# A nanobody against an ASCH domain-containing protein

The target is an ASCH domain-containing protein from Marinobacter sp. Its site is mostly helical, with short adjoining loops, and offers aromatic side chains, acidic residues and exposed backbone.

Target sequence: MKSISFYHELSAFLAGHKSVTRRAWKDSYAKTFKKGEVVAVYNKQRRVGGKRIGTIKLTKDPYKENTRNIPEEDWFKEGMYVLQGEGKLIDNLTPSQFWMRWKEEPEDLWVIRFKMVGN

Starting nanobody: EVQLLESGGGEVQPGGSLRLSCAASGFSVESYVQSWYRQAPGKQREWVSTIEPTGTTYYAESVKGRFTISRDNAKNTLYLQMSSLRAEDTAVYYCAAVTNPDGSNFFTFGPGNMYWGQGTLVTVKP

In silico complex, binder last:
Amino acid sequence: MKSISFYHELSAFLAGHKSVTRRAWKDSYAKTFKKGEVVAVYNKQRRVGGKRIGTIKLTKDPYKENTRNIPEEDWFKEGMYVLQGEGKLIDNLTPSQFWMRWKEEPEDLWVIRFKMVGN
Amino acid sequence: EVQLLESGGGEVQPGGSLRLSCAASGFSVESYVQSWYRQAPGKQREWVSTIEPTGTTYYAESVKGRFTISRDNAKNTLYLQMSSLRAEDTAVYYCAAVTNPDGSNFFTFGPGNMYWGQGTLVTVKP
Repeated sequence: MKSISFYHELSAFLAGHKSVTRRAWKDSYAKTFKKGEVVAVYNKQRRVGGKRIGTIKLTKDPYKENTRNIPEEDWFKEGMYVLQGEGKLIDNLTPSQFWMRWKEEPEDLWVIRFKMVGN
Repeated sequence: EVQLLESGGGEVQPGGSLRLSCAASGFSVESYVQSWYRQAPGKQREWVSTIEPTGTTYYAESVKGRFTISRDNAKNTLYLQMSSLRAEDTAVYYCAAVTNPDGSNFFTFGPGNMYWGQGTLVTVKP
């Protein structure tokens, strides 16, 4: 079973609020994921002591998208709204600053859409 | 002008119940995302619950099954029904709203559009 980690978005993920994540994966790795695939979720990378905190099911094949084109509803679906209200930082930026960086310094990222599932 | 006014806080015994209210003005509660957050003394503010315009609700794991978010559109008011209260639930509770982005700039949905009430204190006795 493949795995993914969510470090900053834990509360939004556990609540089922987070349903999308964006990753700077190599194309060869990203293309190994498929719609319907079940993926384990950890609170940080396993090799540095991450604990399994849940399971997700992909609702689409991962796809590459330039961050200039992020749908506005992904502010909620990424969990940015929750983090903003909690005053948390991502890479020493507020969630709003991080969101602005994606718009102003766009990059091509793999988009993973999912829902939380039981085990 | 967007305003949010919390009420209903108070002192309660463990296992007790309270209902918090958040009266909104300057926008319609059914049209925007509404949330409750809380902040215990000396701790970082913590997300509690969210209701979307569609009526879909979300809860932090620490409150799931004990708290219920709802709204009354006729009164333009958001609610948090709290039951089975524990000492850990002692905090100032804030309601928050995010307005819809305007049609010209979807970035307005983000950081500049979050509005807060002044908070209402909930104390659960040890």

All structures and outcomes here are model predictions, and none comes from an experiment. Residues are numbered sequentially along each chain, not by an antibody scheme.

At the start, the binder's framework residues Y37, R45 and W47 hydrogen-bond to the target's Y81 backbone, G85 backbone and E86, respectively. CDR2 lies against the target's G16 and H17, while CDR1 and CDR3 meet its aromatic residues. Each trial alters the working design, the best so far, and is compared with it.

## The surface around the target's Y81

Trial 1. What happens when two binder valines, in CDR1 and CDR3, each gain a carbon through V33I+V98I?

Result: The pair is computed to be unfavorable, and the valines stay. Both rest against the target's F76, with V33 also reaching its Y81, whereas the variant cannot be placed reliably. Space here may be tight, though either change could be responsible.

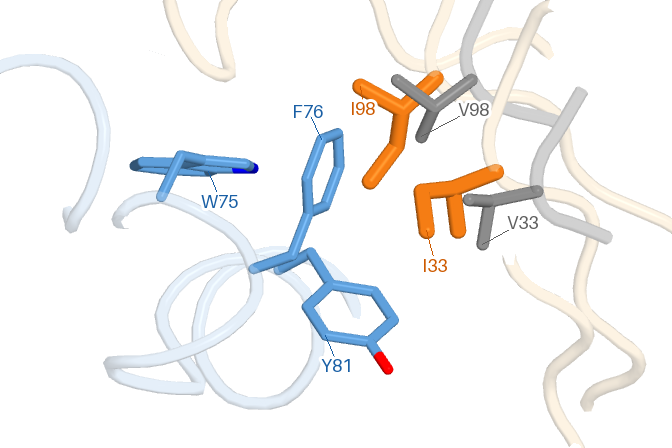
V33I+V98I beside the target's W75, F76 and Y81, with old side chains gray, new ones orange and target residues blue. Throughout, dashed lines are the polar contacts of just the one model drawn; some don't hold up in repeat predictions, and the text doesn't count them.

Trial 2. How does M114Q, a polar amide replacing methionine late in CDR3, fare?

Result: It is predicted to stabilize the complex and joins the working design. Methionine lies against the target's G85, while glutamine only grazes its Y81, Q84 and G85. Those light contacts explain little, but an amide may suit exposed backbone better than a nonpolar side chain does.

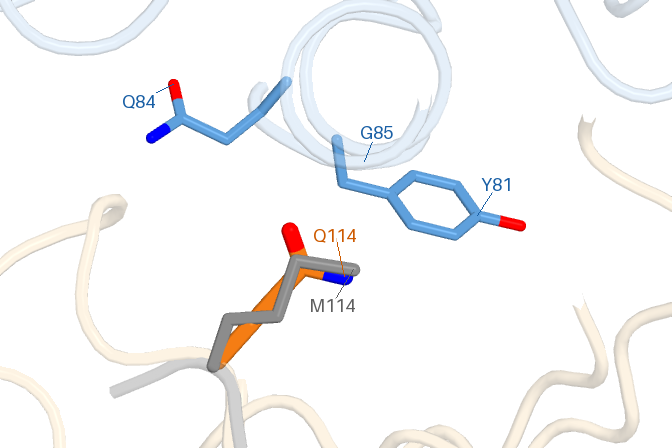
M114Q beside the target's Y81, Q84 and G85.

## CDR3 and the target's helices

Trial 3. The binder's S104 has no lasting contact with the target, so what does removing its hydroxyl with S104A do?

Result: The variant is much less likely to bind, by the model, and serine stays. No dependable binding arrangement emerges. With no contact lost at this position, one inference is that the hydroxyl helps shape CDR3.

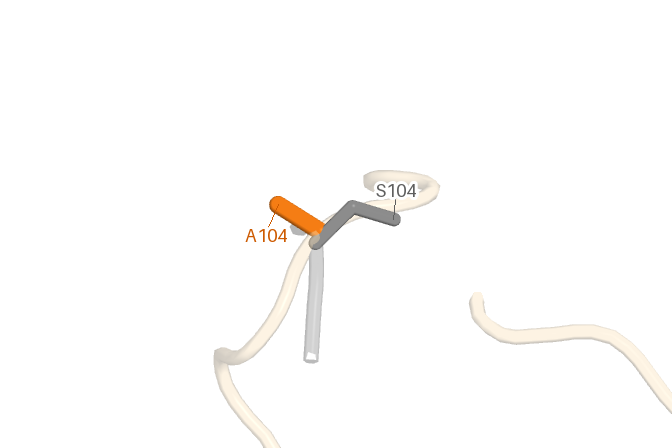
S104A, with no target residue close enough to be drawn.

Trial 4. What follows from N100P+P111D, which adds one proline to CDR3 and trades another for an acid?

Result: The pair is predicted to destabilize the complex greatly and is dropped. In the working design, N100 has no steady partner, while P111 sits against the target's W75 and W99. The variant's placement is uncertain. A charge may be poorly suited to those tryptophans, but this trial cannot separate the two changes.

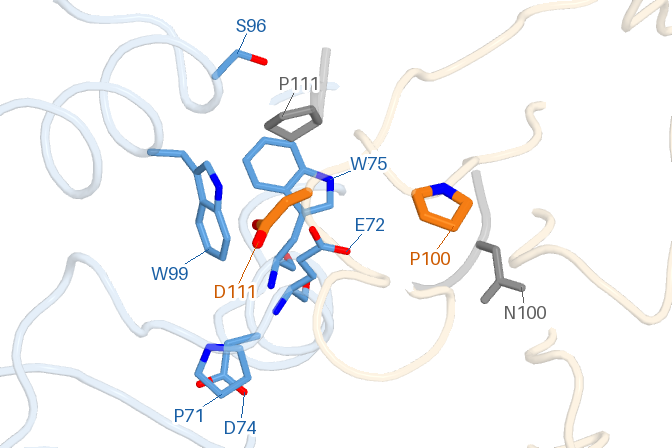
N100P+P111D near the target's E72, D74, W75, S96 and W99.

Trial 5. How does CDR3 respond to P101G+G103S+F107S?

Result: The combination is computed to be strongly unfavorable and is set aside. Of these binder residues, only F107 steadily touches the target, at E72 and F76, and the model finds no convincing fit for the variant. Losing the aromatic ring could matter, as could altered loop flexibility.

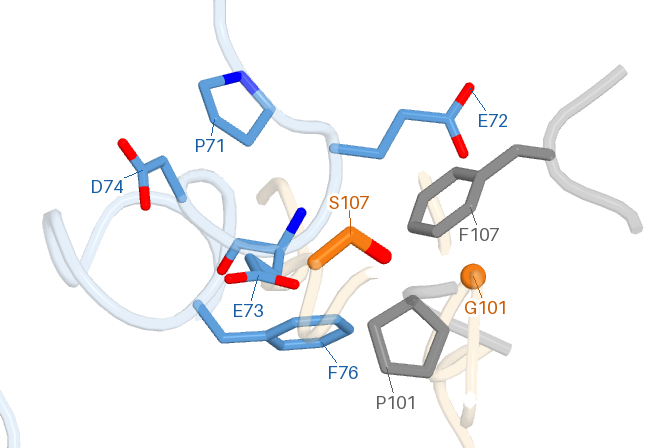
P101G+F107S near the target's P71, E72, E73, D74 and F76.

Trial 6. What about larger side chains in the same loop, with P101L+S104Y?

Result: By the model, binding becomes far less likely, so neither is kept. Neither original residue holds a target contact, and the variant cannot be positioned with confidence. The cost may lie in the loop's shape or in crowding.

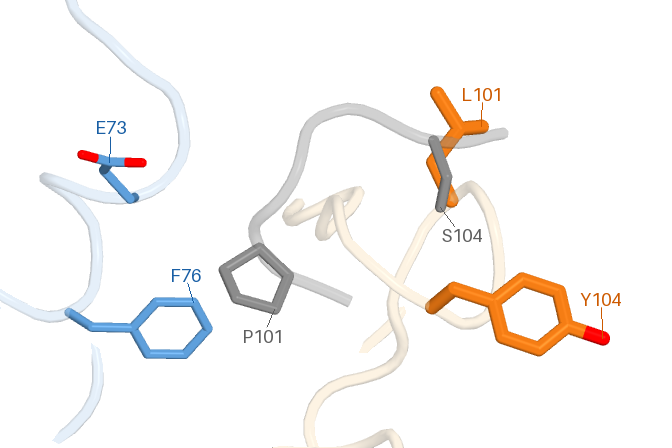
P101L+S104Y near the target's E73 and F76.

Trial 7. What comes of Y59I+S104T+F107N, one change in CDR2 and two in CDR3?

Result: The combination is computed to be favorable, and all three enter the working design. Binder position 59 still brushes the target's A15, and T104, like serine, has no steady partner. N107 gives up phenylalanine's packing against the target's E72 and F76, merely skimming E72. Elsewhere, the binder's E61 gains contact with the target's L14. These contacts do not clearly explain the gain, and no single change can claim it, though threonine does preserve the hydroxyl at 104.

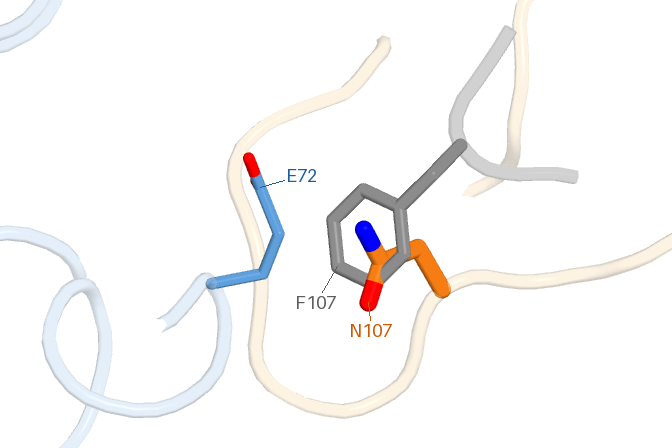
F107N beside the target's E72.

Trial 8. What does I59Y+N100P do, restoring the CDR2 tyrosine while putting proline just before the binder's P101?

Result: The pair is predicted to stabilize the complex, and both changes are carried forward. The binder shifts on the target. Where asparagine had no steady contact, P100 nestles against the target's E72, W75 and F76, and neighboring P101 now meets the target's W75, S96 and W99. Consecutive prolines plausibly present a stiff, nonpolar surface to the aromatic rings. Position 59 touches the target's A15 only lightly either way, so the contacts point to N100P without isolating it. The same change appears in trial 4, showing how much an outcome can depend on the surrounding sequence.

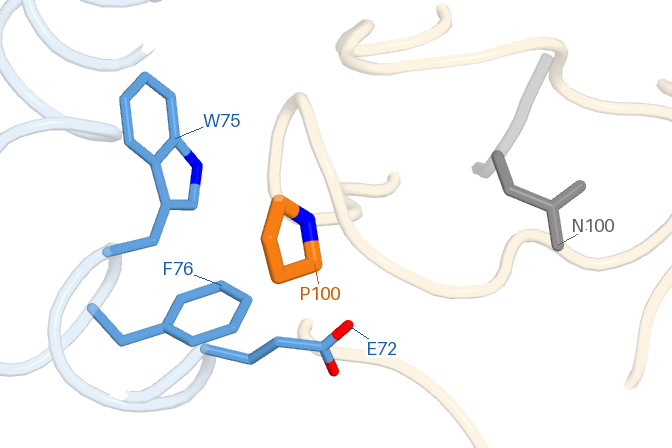
N100P beside the target's E72, W75 and F76.

## CDR2 and the target's tryptophan patch

Trial 9. What is the effect of E52S, which shortens a CDR2 side chain and removes its charge?

Result: This change is computed to be highly unfavorable, so glutamate remains. The binder's E52 only just reaches the target's H17, yet with serine the model cannot settle on a complex. So faint a contact does not explain so large an effect.

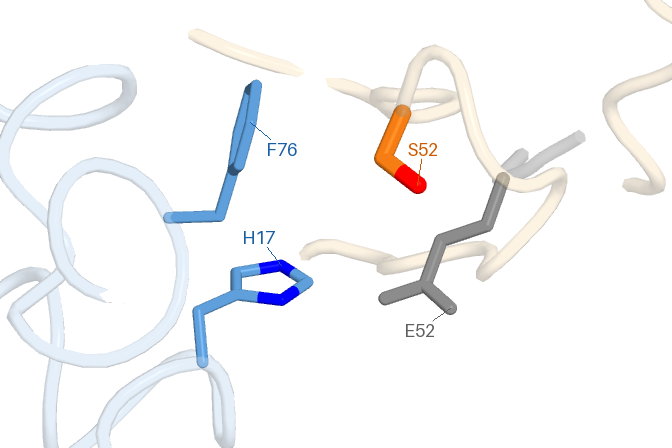
E52S near the target's H17 and F76.

Trial 10. How do two branched, nonpolar residues fare in CDR3, with P100V+D102I?

Result: The variant is less likely to bind, by the model, and is not adopted. Of proline's partners on the target, E72, W75 and F76, valine keeps only F76. The binder's D102 hydrogen-bonds to the target's W99, lies against its W99 and M100, and forms a salt bridge with its K103, whereas isoleucine just grazes its E72. The binder's P101 also loses its packing. Binder residues F106 and P111 move onto parts of the vacated surface, apparently without making up the loss.

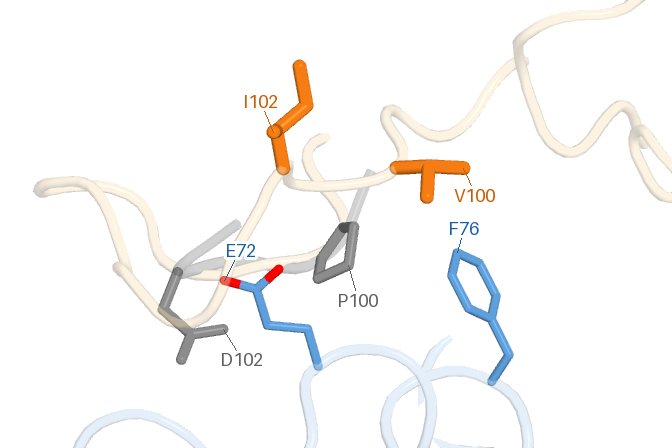
P100V+D102I near the target's E72 and F76.

Trial 11. What does P101G do on its own?

Result: It is predicted to destabilize the complex severely, and proline is retained. The ring lies against the target's W75, S96, W99 and M100, while glycine holds no steady contact. Losses spread along the binder: P100 leaves the target's E72, D102 loses its hydrogen bond to the target's W99, and Y37 no longer rests on the target's E86, although P111 gains the target's W75. Proline probably both supplies packing and positions its neighbors.

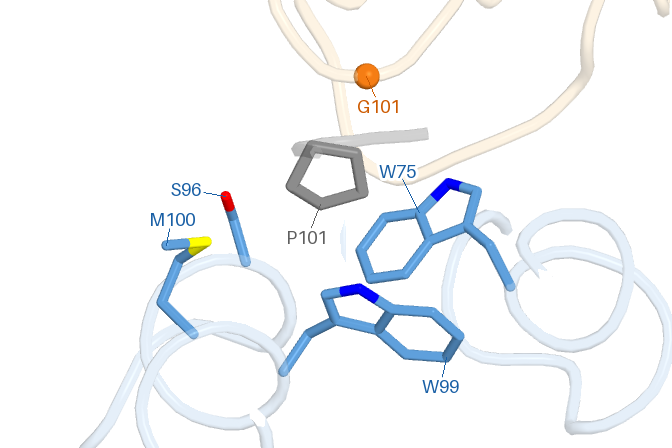
P101G beside the target's W75, S96, W99 and M100.

Trial 12. What happens when Y58V swaps a CDR2 aromatic ring for a short, branched side chain?

Result: Binding is much less likely, by the model, and tyrosine stays. Y58 covers the target's G16 and H17, and the valine variant has no reliable placement. A broad ring may lie across this glycine-containing loop in a way that a short side chain cannot.

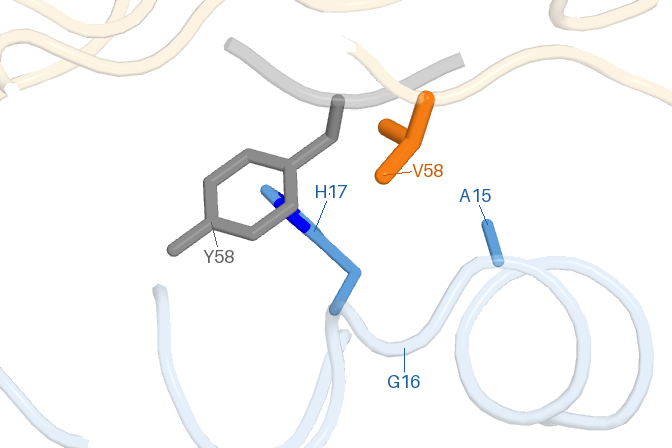
Y58V beside the target's A15, G16 and H17.

Trial 13. How does a small polar residue fare at binder position 101, with P101N?

Result: The change is computed to be unfavorable and is left out. Asparagine keeps none of proline's steady contacts with the target's W75, S96, W99 and M100. The binder's P100 also loses the target's E72 and W75, and V98 loses the target's Y81, while P111 picks up both tryptophans. The penalty is milder than with glycine, perhaps because asparagine loosens the backbone less.

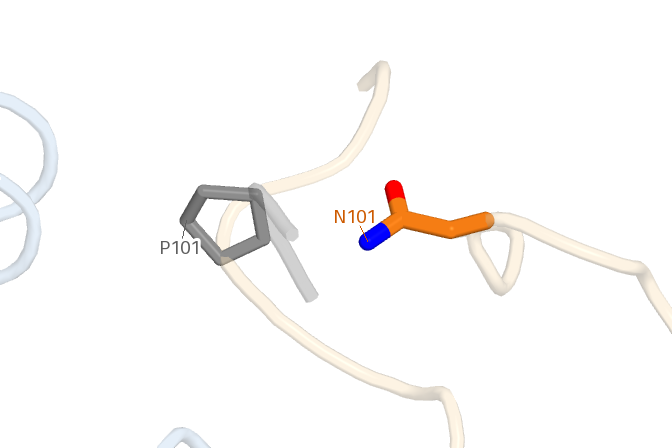
P101N, with no target residue close enough to be drawn.

## Around the target's E72, H17 and F76

Trial 14. What follows when P100E+T104D places two acids in CDR3?

Result: The pair is predicted to destabilize the complex sharply, leaving the working design as it is. P100 contacts the target's E72, W75 and F76, and by now T104 makes a backbone hydrogen bond to that same E72. The variant yields no trustworthy arrangement. Repulsion from the target's glutamate is a reasonable inference, alongside loss of the proline ring.

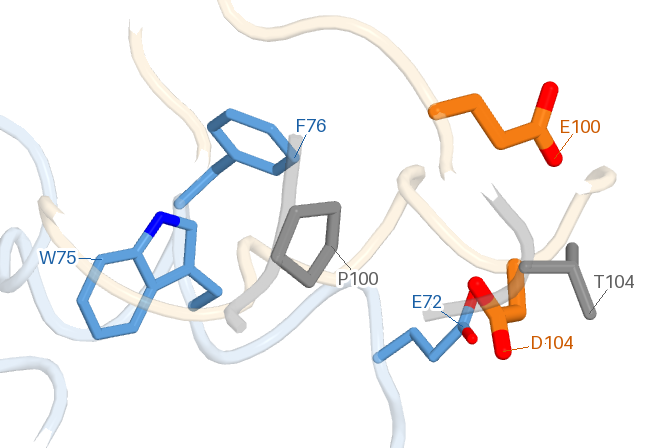
P100E+T104D near the target's E72, W75 and F76.

Trial 15. What about S35M+Y58T, lengthening a CDR1 side chain and shortening one in CDR2?

Result: This variant is far less likely to bind, by the model, and is discarded. Beforehand, S35 lightly touches the target's Y81 and Y58 rests on its G16 and H17. Afterward, the binder's position is unresolved. This agrees with trial 12 on the value of the ring, though methionine could also crowd the interface.

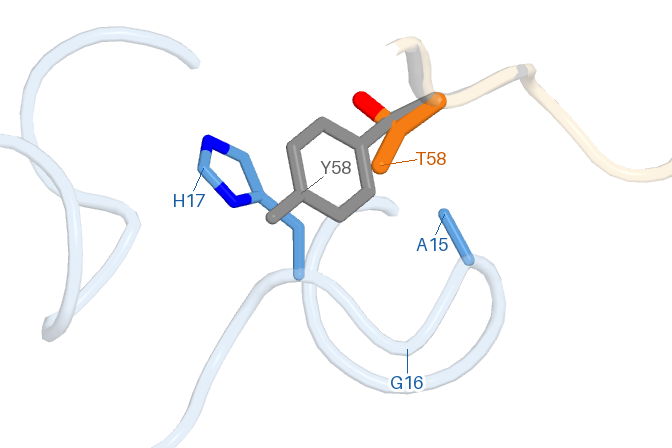
Y58T beside the target's A15, G16 and H17.

Trial 16. How does the binder fare when two threonines grow, with T50Y+T104Q?

Result: The pair is computed to be very unfavorable, and both threonines remain. T50 touches and hydrogen-bonds to the target's Y81. Tyrosine still touches it, but also meets the target's H17 and hydrogen-bonds there instead. Q104 loses the backbone hydrogen bond to the target's E72. As the binder shifts, its S35 gains a hydrogen bond to the target's Y81, but its Q44 leaves the target's E86 and K88, and its V98 leaves the target's F76. New local contacts seem to come at the expense of the wider fit.

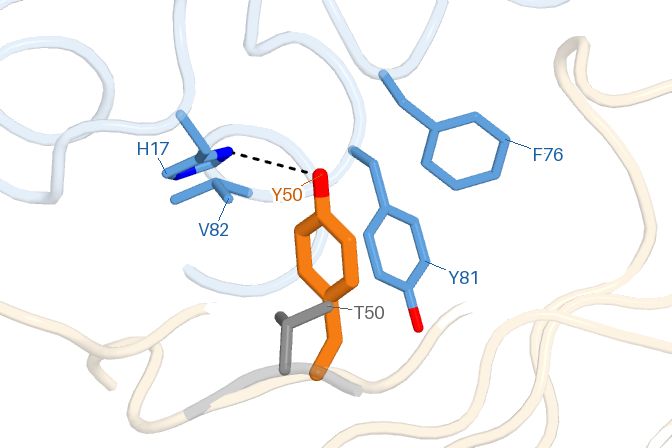
T50Y beside the target's H17, F76, Y81 and V82.

Trial 17. What does V33I+P100W+P101G do, enlarging a CDR1 residue and replacing the adjacent prolines?

Result: The combination is predicted to destabilize the complex greatly and is not kept. I33 adds the target's Y81 to valine's contact with F76. W100 retains the target's E72 and F76 but not its W75, and G101 has no steady partner. The binder's D102 lets go of the target's W99, and V98 of the target's Y81, while P111 gains the target's W75 and S96. P101G alone carries a large penalty, so the effect of the other two changes remains unclear.

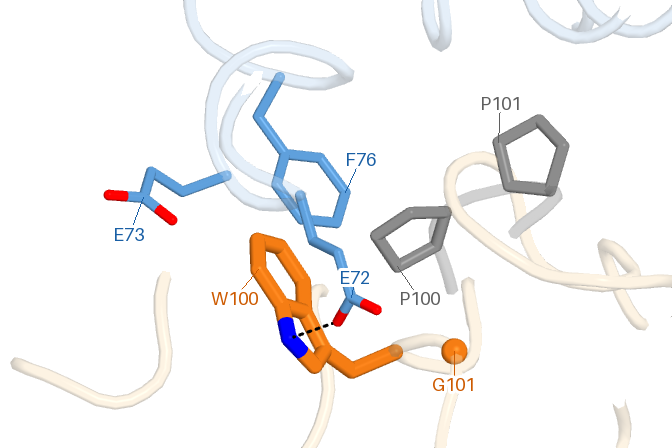
P100W+P101G near the target's E72, E73 and F76.

## The whole interface

The best design overall comes from trial 8 and differs from the start by N100P+S104T+F107N+M114Q. By the model, it is far more likely to bind than the starting nanobody, and its interface is predicted with confidence.

Final nanobody: EVQLLESGGGEVQPGGSLRLSCAASGFSVESYVQSWYRQAPGKQREWVSTIEPTGTTYYAESVKGRFTISRDNAKNTLYLQMSSLRAEDTAVYYCAAVTPPDGTNFNTFGPGNQYWGQGTLVTVKP

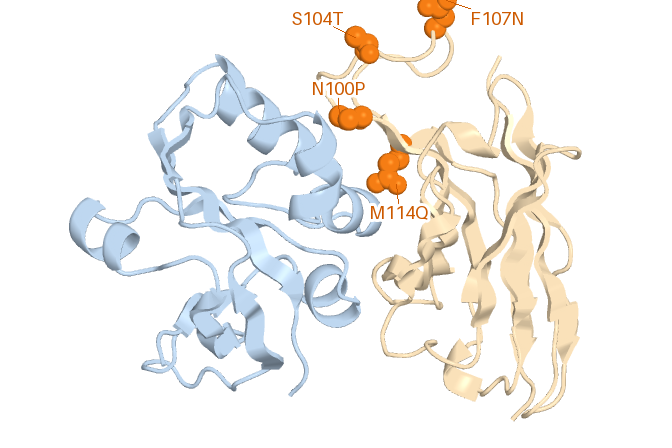
The whole final complex, with the target pale blue, the binder pale orange and side chains that differ from the start as orange spheres.

What, then, does this target want? The predictions favor a compact, stiff CDR3 against its aromatic helices: prolines at binder positions 100 and 101, followed by an aspartate that reaches the target's W99 and K103. The evidence is most direct for P101, where both single replacements are unfavorable. The predictions also favor a small hydroxyl-bearing residue at binder position 104 and glutamine at 114, which in the final complex hydrogen-bonds to the target's Y81 backbone.

Outside CDR3, the favored binder keeps tyrosine at 58 over the target's G16 and H17, and glutamate at 52. On evidence from combined changes only, it also keeps small side chains at 33, 35 and 50, and at 98 in CDR3. Its framework residues Y37, Q44, R45, W47 and W116 hold the target's stretch from Y81 to K88, although no trial varies them.

The predictions argue against loosening the proline pair, shortening the binder's Y58, or stripping the hydroxyl from position 104. More tentatively, they disfavor acids facing the target's E72 and extra bulk beside its F76 and Y81.